Fitting a helical minibinder to a bacterial Sel1 repeat protein

The chemical problem at this site is one of mixed character. The target, a bacterial Sel1 repeat family protein, displays aromatic and aliphatic side chains among acids, bases and amides, mostly on helices. A binder must cover the nonpolar surface while accommodating the polar groups around it. All structures and binding effects described here are computed estimates, and none has been tested by experiment.

Target sequence: MILADYIAGEEANQRGDRQTAFQEFYAAAQKGDGRAYGKLGSMYLYGLGTKKDYHQAYIWFHMGYLTGERESERFRDAASSMMNRKEYLKAVDAAEIQRVKLNLGTEPPQQMPPKPNR

Starting binder, 64 residues: EEEEDASDEEVERKLRIRLQLAIDMINFARRKARSGDGSPFWKEIIEAAEADAPEVARELAAMR

The predicted pose of the binder on its target:
């Protein structure tokens, strides 16, 4: 279990150490701990522990979405709306690279009940 | 030359998106904090979003 990185991030945040919390959540995310994806996206979105960065927020909210955090889709889309077209296309490319690195599928696993239109 | 980078319509649209984003994030973070996981983290997110929403609302009002 790569428990240490994610838990260390929570402990750093508890004591107000945002930079360490960000670094630990980032390390956990790179190791595939999906609990960190939405937290990273939120930190990039508001510049907590790192510089505000809609490009990075897009990437990590997309990873959160792909792992079943349904709300991350909306936050990802909001981040994309804050970027111009060139920036957005770069973020899409970077998110695909990150998806492949994390060996994630292209859709959330068992993301929702059967859709109304079948 | 195009003036699409910062047209008044584009600025207003982004402000409305930021406002809705702050509202959605506050609601989401409150649910996460109630679930008993890293609540200091989500409380900090709530504070950030709560600081952003009224600023956005004031900027939108100023455009009227």
């Amino acid at each position: 279990m790569i428990l240490a990185d994610y838990i260390a991030g929570e402990e750093a945040n508890q004591r107000g150490d945002r930079q360490t919390a960000f670094q630990e959540f980032y390390a956990a995310a790179q190791k595939g701990d999906g609990r960190a994806y939405g937290k990273l996206g939120s930190m990039y979105l508001y510049g907590l522990g790192t510089k505000k960065d809609y490009h990075q927020a897009y990437i990590w909210f997309h990873m959160g979405y792909l792992t079943g955090e349904r709300e991350s889709e909306r936050f990802r889309d909001a981040a994309s709306s804050m970027m111009n077209r060139k920036e957005y296309l770069k973020a899409v490319d970077a998110a695909e690279i990150q998806r492949v690195k994390l060996n994630l599928g292209t859709e959330p696993p068992q993301q929702m009940p059967p859709k109304p239109n079948r | 030359e195009e003036e699409e980078d910062a047209s008044d319509e584009e600025v207003e649209r982004k402000l409305r998106i930021r406002l809705q984003l702050a509202i959605d994030m506050i609601n989401f973070a409150r649910r996460k904090a109630r679930s008993g996981d890293g609540s200091p983290f989500w409380k900090e997110i709530i504070e950030a979003a709560e600081a952003d929403a009224p600023e956005v609302a004031r900027e939108l009002a100023a455009m009227r």

The binder presents two helices. The first lies against target Leu45, Phe75, Ala78 and Met82, and forms salt bridges with target Glu69, Glu71 and Arg74. The second reaches target Phe25, Lys39, Met43 and Tyr46. Each mutant is made from the running best, initially the starting binder, and compared with it. Changes always refer to the binder.

The mutant p.Arg18Trp + p.Leu21Ala + p.Asp24Gly + p.Ala48Gly is predicted to impair binding severely. In the first helix, Trp18 adds contacts with target Leu45, Tyr54 and Ala78, but Ala21 is too short to replace the leucine's packing against target Leu45, Phe75 and Ala78. Gly24 gives up the salt bridge to target Arg74, and Gly48, in the second helix, scarcely reaches target Tyr46. Three truncations probably outweigh the added ring, especially as glycine tends to destabilize helices.

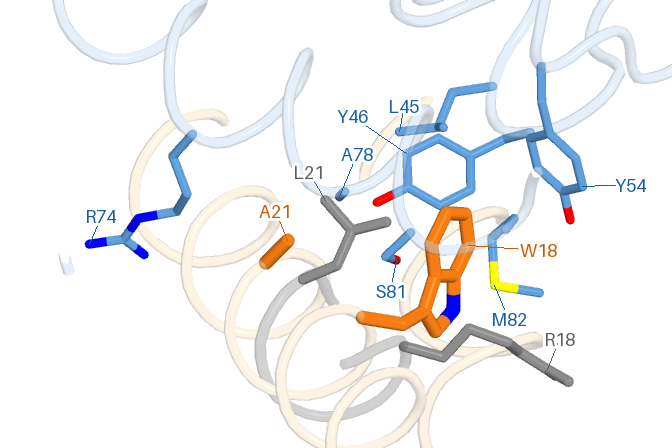
Changes p.Arg18Trp + p.Leu21Ala near target Leu45, Tyr54, Ala78 and Met82, with old side chains gray, new ones orange and target residues blue. Here and below, any dashes link polar atoms that lie close in one sampled model; the text goes by what most predictions agree on, which may be fewer bonds.

With p.Ile17Val + p.Leu21Met, predicted affinity increases. Val17 retains the isoleucine's contacts with target Ala78 and Ser81 and adds Met82. Met21 packs against target Leu45 and Ala78, though no longer Phe75, while binder Phe28 gains contact with target Glu69. A flexible, unbranched methionine beside a smaller valine may fit this nonpolar surface more comfortably, but their contributions cannot be separated. This mutant becomes the running best.

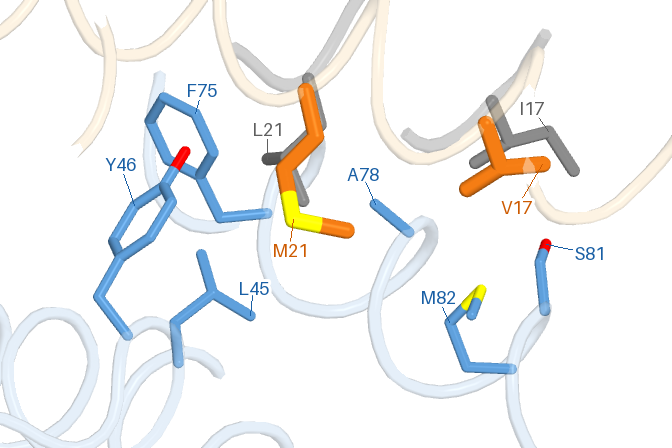
Changes p.Ile17Val + p.Leu21Met near target Leu45, Phe75, Ala78 and Met82.

The pair p.Lys32His + p.Trp42Glu brings a large predicted loss. Histidine, shorter and mostly uncharged, does not maintain the salt bridge from Lys32 to target Glu69. In the second helix, Trp42 packs against target Lys39, whereas glutamate only grazes it. Despite its complementary charge, the acid appears to be a poor substitute for a broad ring against the lysine's hydrocarbon chain.

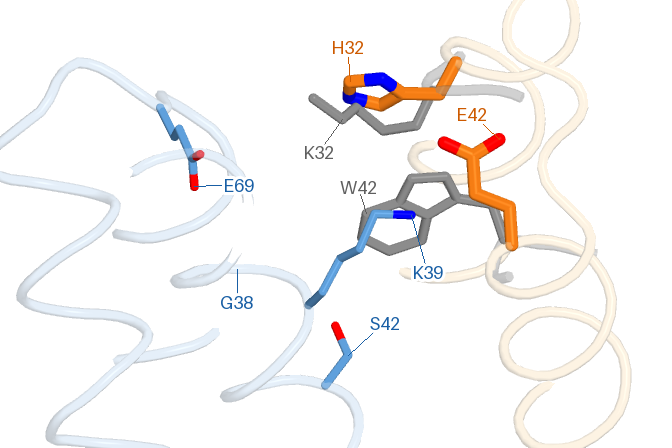
Changes p.Lys32His + p.Trp42Glu beside target Lys39 and Glu69.

The modelled interface deteriorates with p.Arg13Asn + p.Ala22Glu + p.Phe28Tyr + p.Phe41Ile. Glu22 and Tyr28 add hydrogen bonds to target Tyr46 and Glu69, respectively, while Asn13 loses the arginine's bond to the backbone of target Ser81. In the second helix, Ile41 keeps contact with target Asn13, Lys39 and Met43 but no longer reaches Phe25. Binder Val17 also slips from target Ala78 and Ser81. The new polar contacts seemingly fail to repay the lost packing.

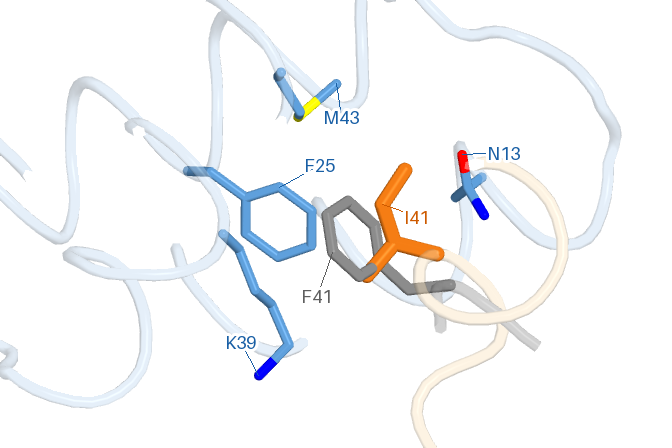
Change p.Phe41Ile among target Asn13, Phe25, Lys39 and Met43.

For p.Pro40Lys + p.Phe41Pro, predicted affinity decreases sharply. Lys40 largely gives up the proline's contact with target Gln14. Pro41 touches target Glu10, Phe25 and Lys39 but loses Asn13 and Met43. Its small ring probably fills less of the space that phenylalanine occupies, and moving the proline may also distort the start of the second helix.

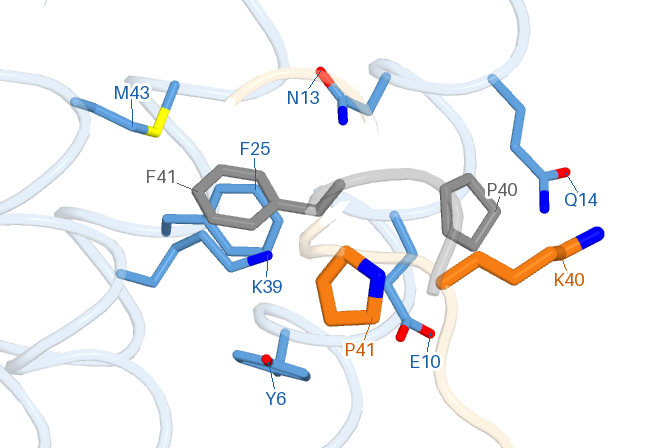
Changes p.Pro40Lys + p.Phe41Pro near target Gln14, Phe25, Lys39 and Met43.

The mutant p.Met21Ile + p.Met25Leu is predicted to impair binding. Ile21 keeps target Ala78 but loses Leu45, and Leu25 keeps target Tyr46 and Phe75 but loses Ser42. Both replacements remain hydrophobic, so the likely issue is shape: these branched side chains have less reach than methionine.

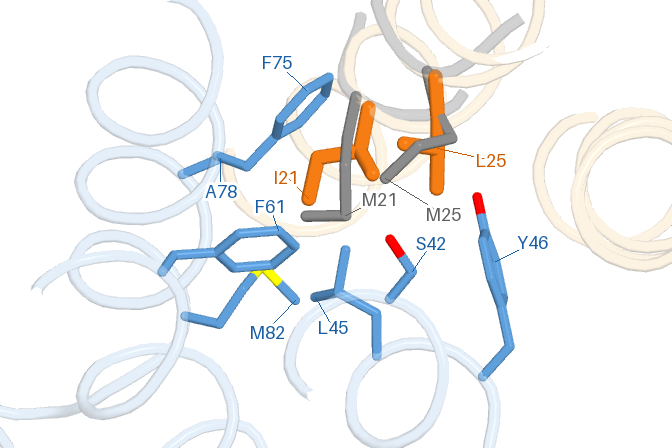
Changes p.Met21Ile + p.Met25Leu near target Ser42, Leu45, Tyr46 and Ala78.

Predicted affinity is essentially unchanged by p.Arg13His + p.Asp37Glu. His13 drops the hydrogen bond to the backbone of target Ser81. In the loop between the helices, Glu37 loses the aspartate's hydrogen bond to target Tyr6, but also its proximity to the like-charged target Glu10. These effects may be small or may cancel, and the running best is retained.

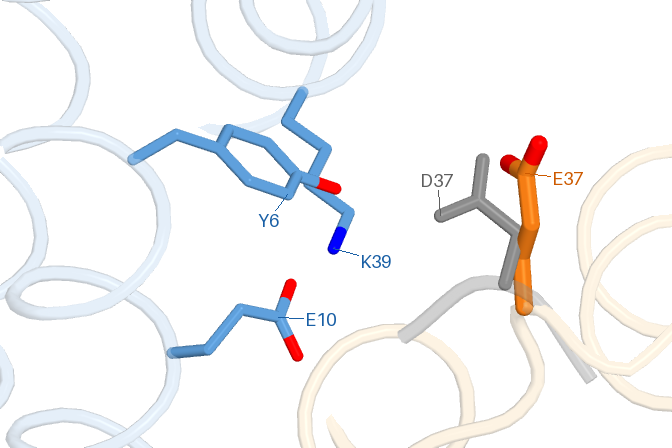
Change p.Asp37Glu near target Tyr6, Glu10 and Lys39.

A predicted loss follows p.Val17Ile + p.Met21Ala + p.Asp37Glu + p.Lys43Arg. Ile17 touches the same target residues as valine, position 43 has no steady contact before or after, and Glu37 has already appeared in a neutral mutant. Suspicion therefore falls on Ala21, which abandons target Leu45 and only brushes Ala78. Nearby, binder Met25 loses target Ser42.

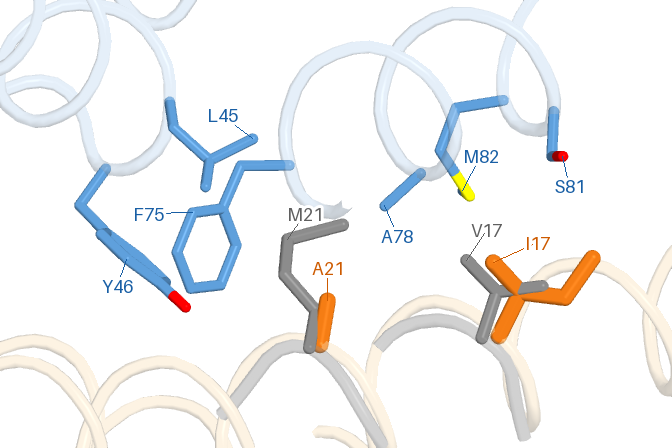
Changes p.Val17Ile + p.Met21Ala near target Leu45, Ala78 and Met82.

With p.Arg13Met + p.Ala48Gly, the modelled interface deteriorates. Met13 cannot make the arginine's hydrogen bond to target Ser81, but the neutral histidine mutant lacks it too. The likelier cause is Gly48, which removes a methyl group packed against target Tyr46 and Leu48 and may loosen the second helix.

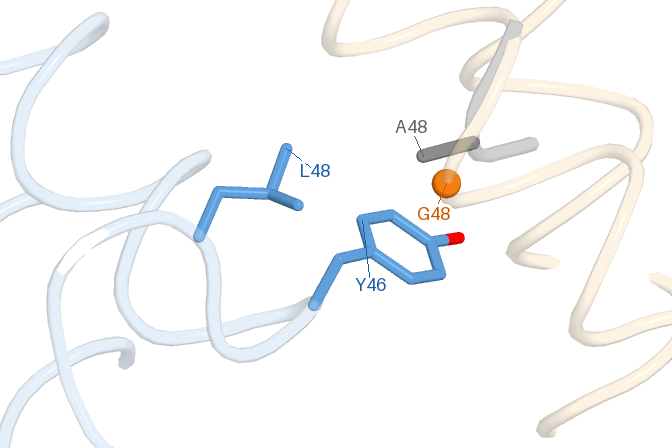
Change p.Ala48Gly beside target Tyr46 and Leu48.

The combination p.Glu10Leu + p.Gly38Ser + p.Glu44Gln + p.Ile45Val is predicted to improve binding. In the loop, Ser38 hydrogen bonds to target Glu10 and Lys39, where glycine offers only a backbone bond to Glu10. In the second helix, Gln44 trades a salt bridge with target Arg18 for hydrogen bonds to target Asn13 and Arg18. Val45 still packs against target Ser42, binder position 10 remains without steady contact, and binder Arg13 loses its bond to target Ser81. Hydroxyl and amide groups, which can both donate and accept hydrogen bonds, plausibly suit this patch of mixed charges, although no change is tested alone. All four pass into the new running best.

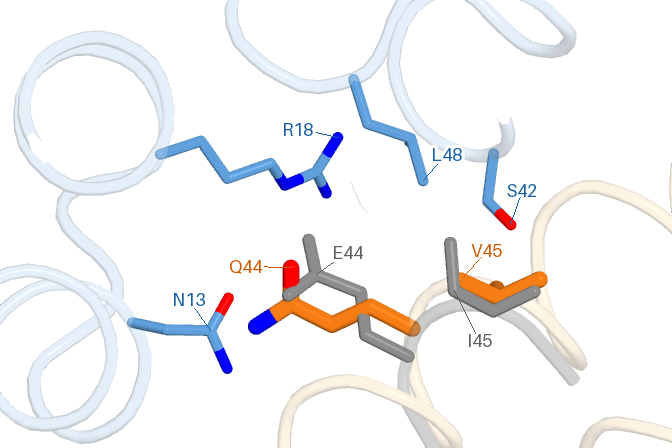
Changes p.Glu44Gln + p.Ile45Val near target Asn13, Arg18 and Ser42.

Predicted affinity decreases steeply with p.Asp24Glu + p.Asp37Pro + p.Phe41Val + p.Ala48Ser. Glu24 preserves the salt bridge to target Arg74, but Val41 loses target Asn13 and Phe25, and Ser48 loses target Leu48. Pro37 removes an acid near target Glu10, while the hydrogen bonds to target Glu10 and Lys39 shift from binder Ser38 to Ser39. Reduced packing along the second helix is a reasonable explanation, possibly compounded by the altered loop.

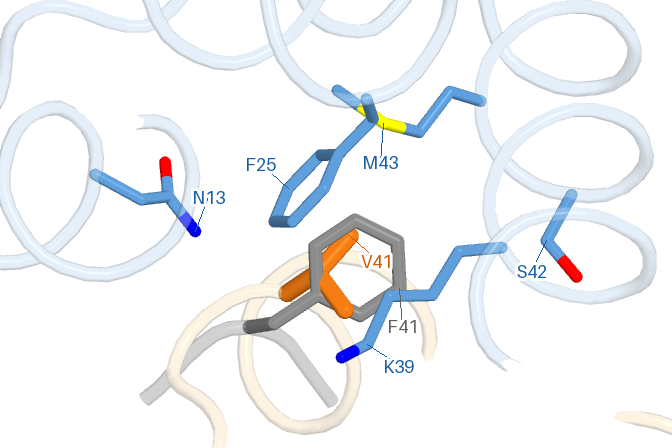
Change p.Phe41Val among target Asn13, Phe25, Lys39 and Met43.

The pair p.Glu1Asp + p.Pro40Ala leaves the modelled interface about as favorable as before and is not carried forward. Residue 1 has no steady target contact, and Ala40 merely grazes target Gln14, against which proline packs. That contact thus seems dispensable, which points toward position 41 as the main source of the predicted loss with p.Pro40Lys + p.Phe41Pro.

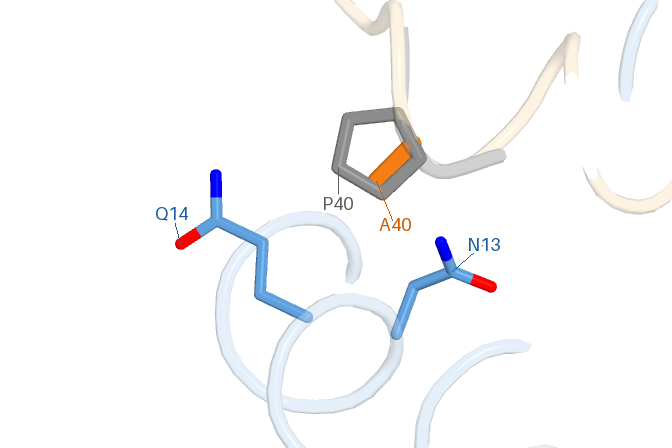
Change p.Pro40Ala beside target Asn13 and Gln14.

The mutant p.Met21Trp + p.Asp24Gln + p.Lys32Arg + p.Phe41Trp gives a large predicted loss. No reliable bound arrangement emerges, so its contacts cannot explain the result. Tryptophan might crowd the spaces occupied by Met21 and Phe41, and glutamine removes the charge facing target Arg74, but these remain conjectures.

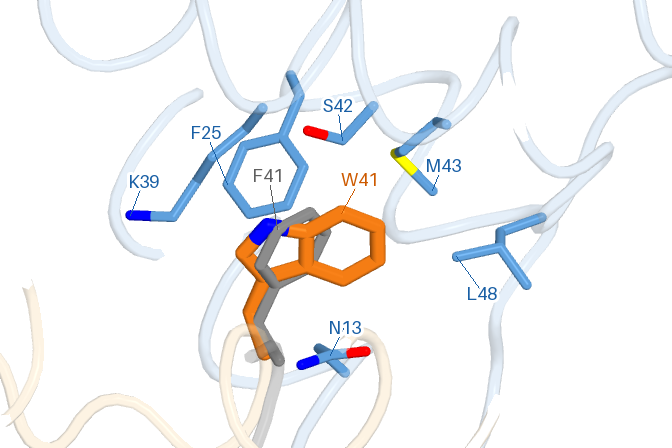
Change p.Phe41Trp, drawn with target Asn13, Phe25, Lys39 and Met43.

The changes p.Asp24Gln + p.Asp52Gly are predicted to impair binding. Gln24 still packs against target Arg74 and Phe75 but cannot form the salt bridge. Farther along the second helix, Gly52 gives up the aspartate's packing against target Tyr46. Either the missing charge or the missing side chain could account for the result.

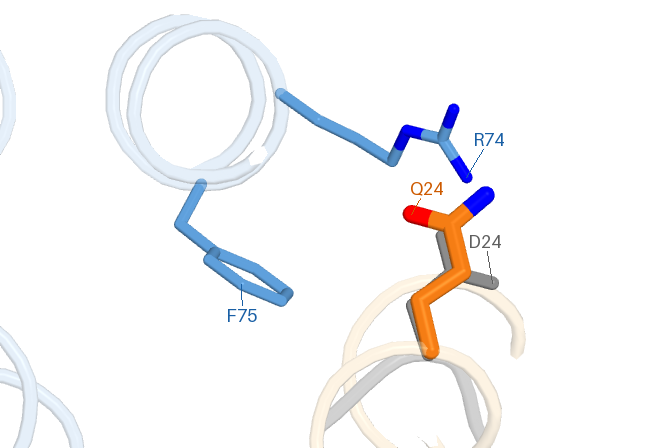
Change p.Asp24Gln beside target Arg74 and Phe75.

With p.Glu1Asp + p.Ser39Val, predicted affinity holds about steady. Neither position has a lasting target contact before or after. Binder Asp37 gains a salt bridge to target Lys39 without evident benefit, perhaps because exposed ion pairs compete with water. The running best stands.

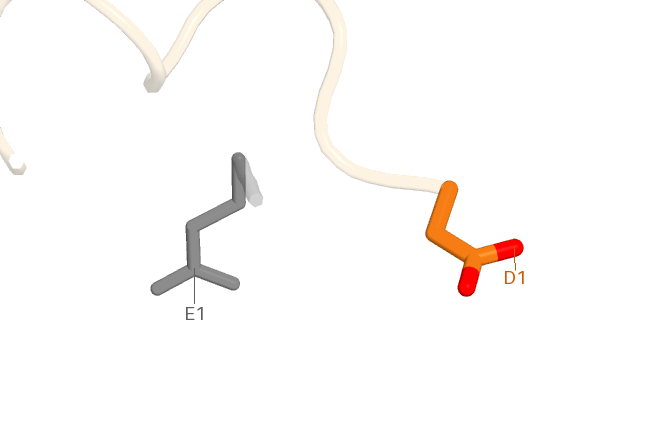
Change p.Glu1Asp, with the old binder laid onto the new pose and no target residue close enough to draw.

The mutant p.Glu1Asp + p.Asp8Pro has no appreciable predicted effect and is not kept. Neither position engages the target in either form. Proline often disrupts helices, but it is probably tolerated here because residue 8 lies at the beginning of the first helix, where a backbone amide hydrogen is less necessary.

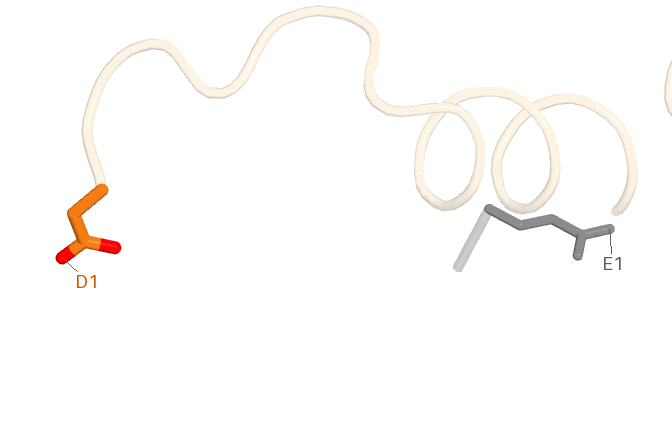
Change p.Glu1Asp, with the previous binder superimposed on the new pose and no target residue within drawing range.

For p.Phe28Ala + p.Ala49Val, predicted affinity decreases. Ala28 still touches target Phe75 but loses the ring's packing against Glu71. Val49 maintains contact with target Tyr46, yet binder Ala48 loses that tyrosine, Val45 loses target Ser42, and Gln44 loses its hydrogen bond to target Arg18. The bulkier valine may push the second helix outward, while the smaller alanine leaves the first less well seated.

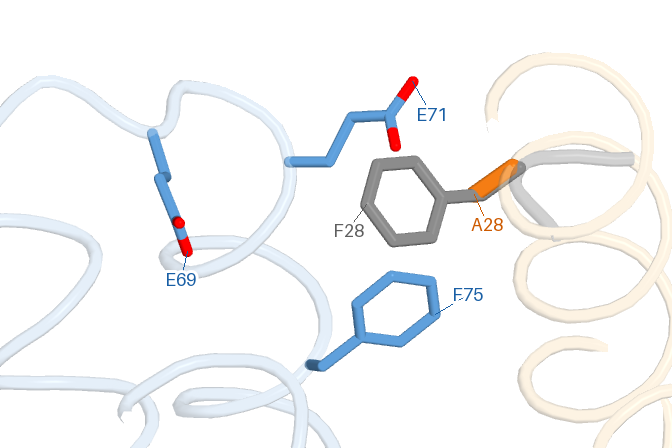
Change p.Phe28Ala near target Glu69, Glu71 and Phe75.

The best design overall is therefore p.Glu10Leu + p.Ile17Val + p.Leu21Met + p.Gly38Ser + p.Glu44Gln + p.Ile45Val. It is predicted to improve binding over the starting binder, and its interface is modelled with confidence.

Final binder: EEEEDASDELVERKLRVRLQMAIDMINFARRKARSGDSSPFWKQVIEAAEADAPEVARELAAMR

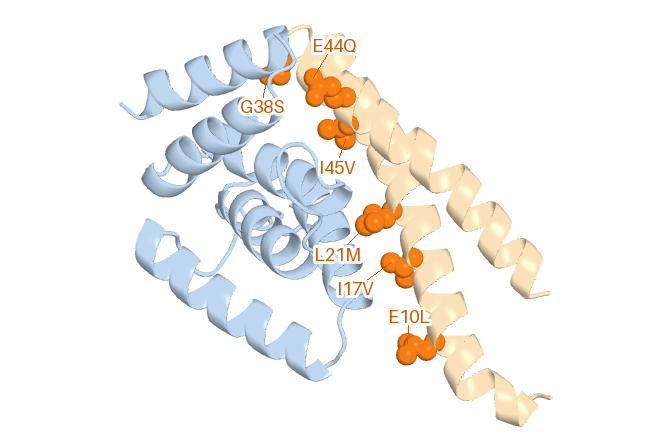
The final complex, with the target pale blue, the binder pale orange and side chains that differ from the start shown as orange spheres.

The predictions favor nonpolar side chains of carefully matched size, although most of the evidence comes from combined changes. On the binder's first helix, these are Val17 against target Ala78 and Met82, flexible Met21 and Met25 across target Leu45, Tyr46 and Phe75, and aromatic Phe28 against target Glu71 and Phe75. On the second, they are Phe41 among target Phe25, Lys39 and Met43, Trp42 against target Lys39, and small alanines at 48 and 49 beside target Tyr46.

Around this core, the predictions favor an acid at binder position 24 for target Arg74, bases at 31 and 32 for target Glu71 and Glu69, and neutral hydrogen bonding groups at 38 and 44 for target Glu10, Lys39, Asn13 and Arg18. Binder positions 1, 8, 13, 39 and 40 appear more tolerant. The changes to avoid, on these estimates, are alanine or tryptophan at 21, smaller side chains or tryptophan at 41, glycine at helical contacts, and any that trade away core packing for an extra polar bond.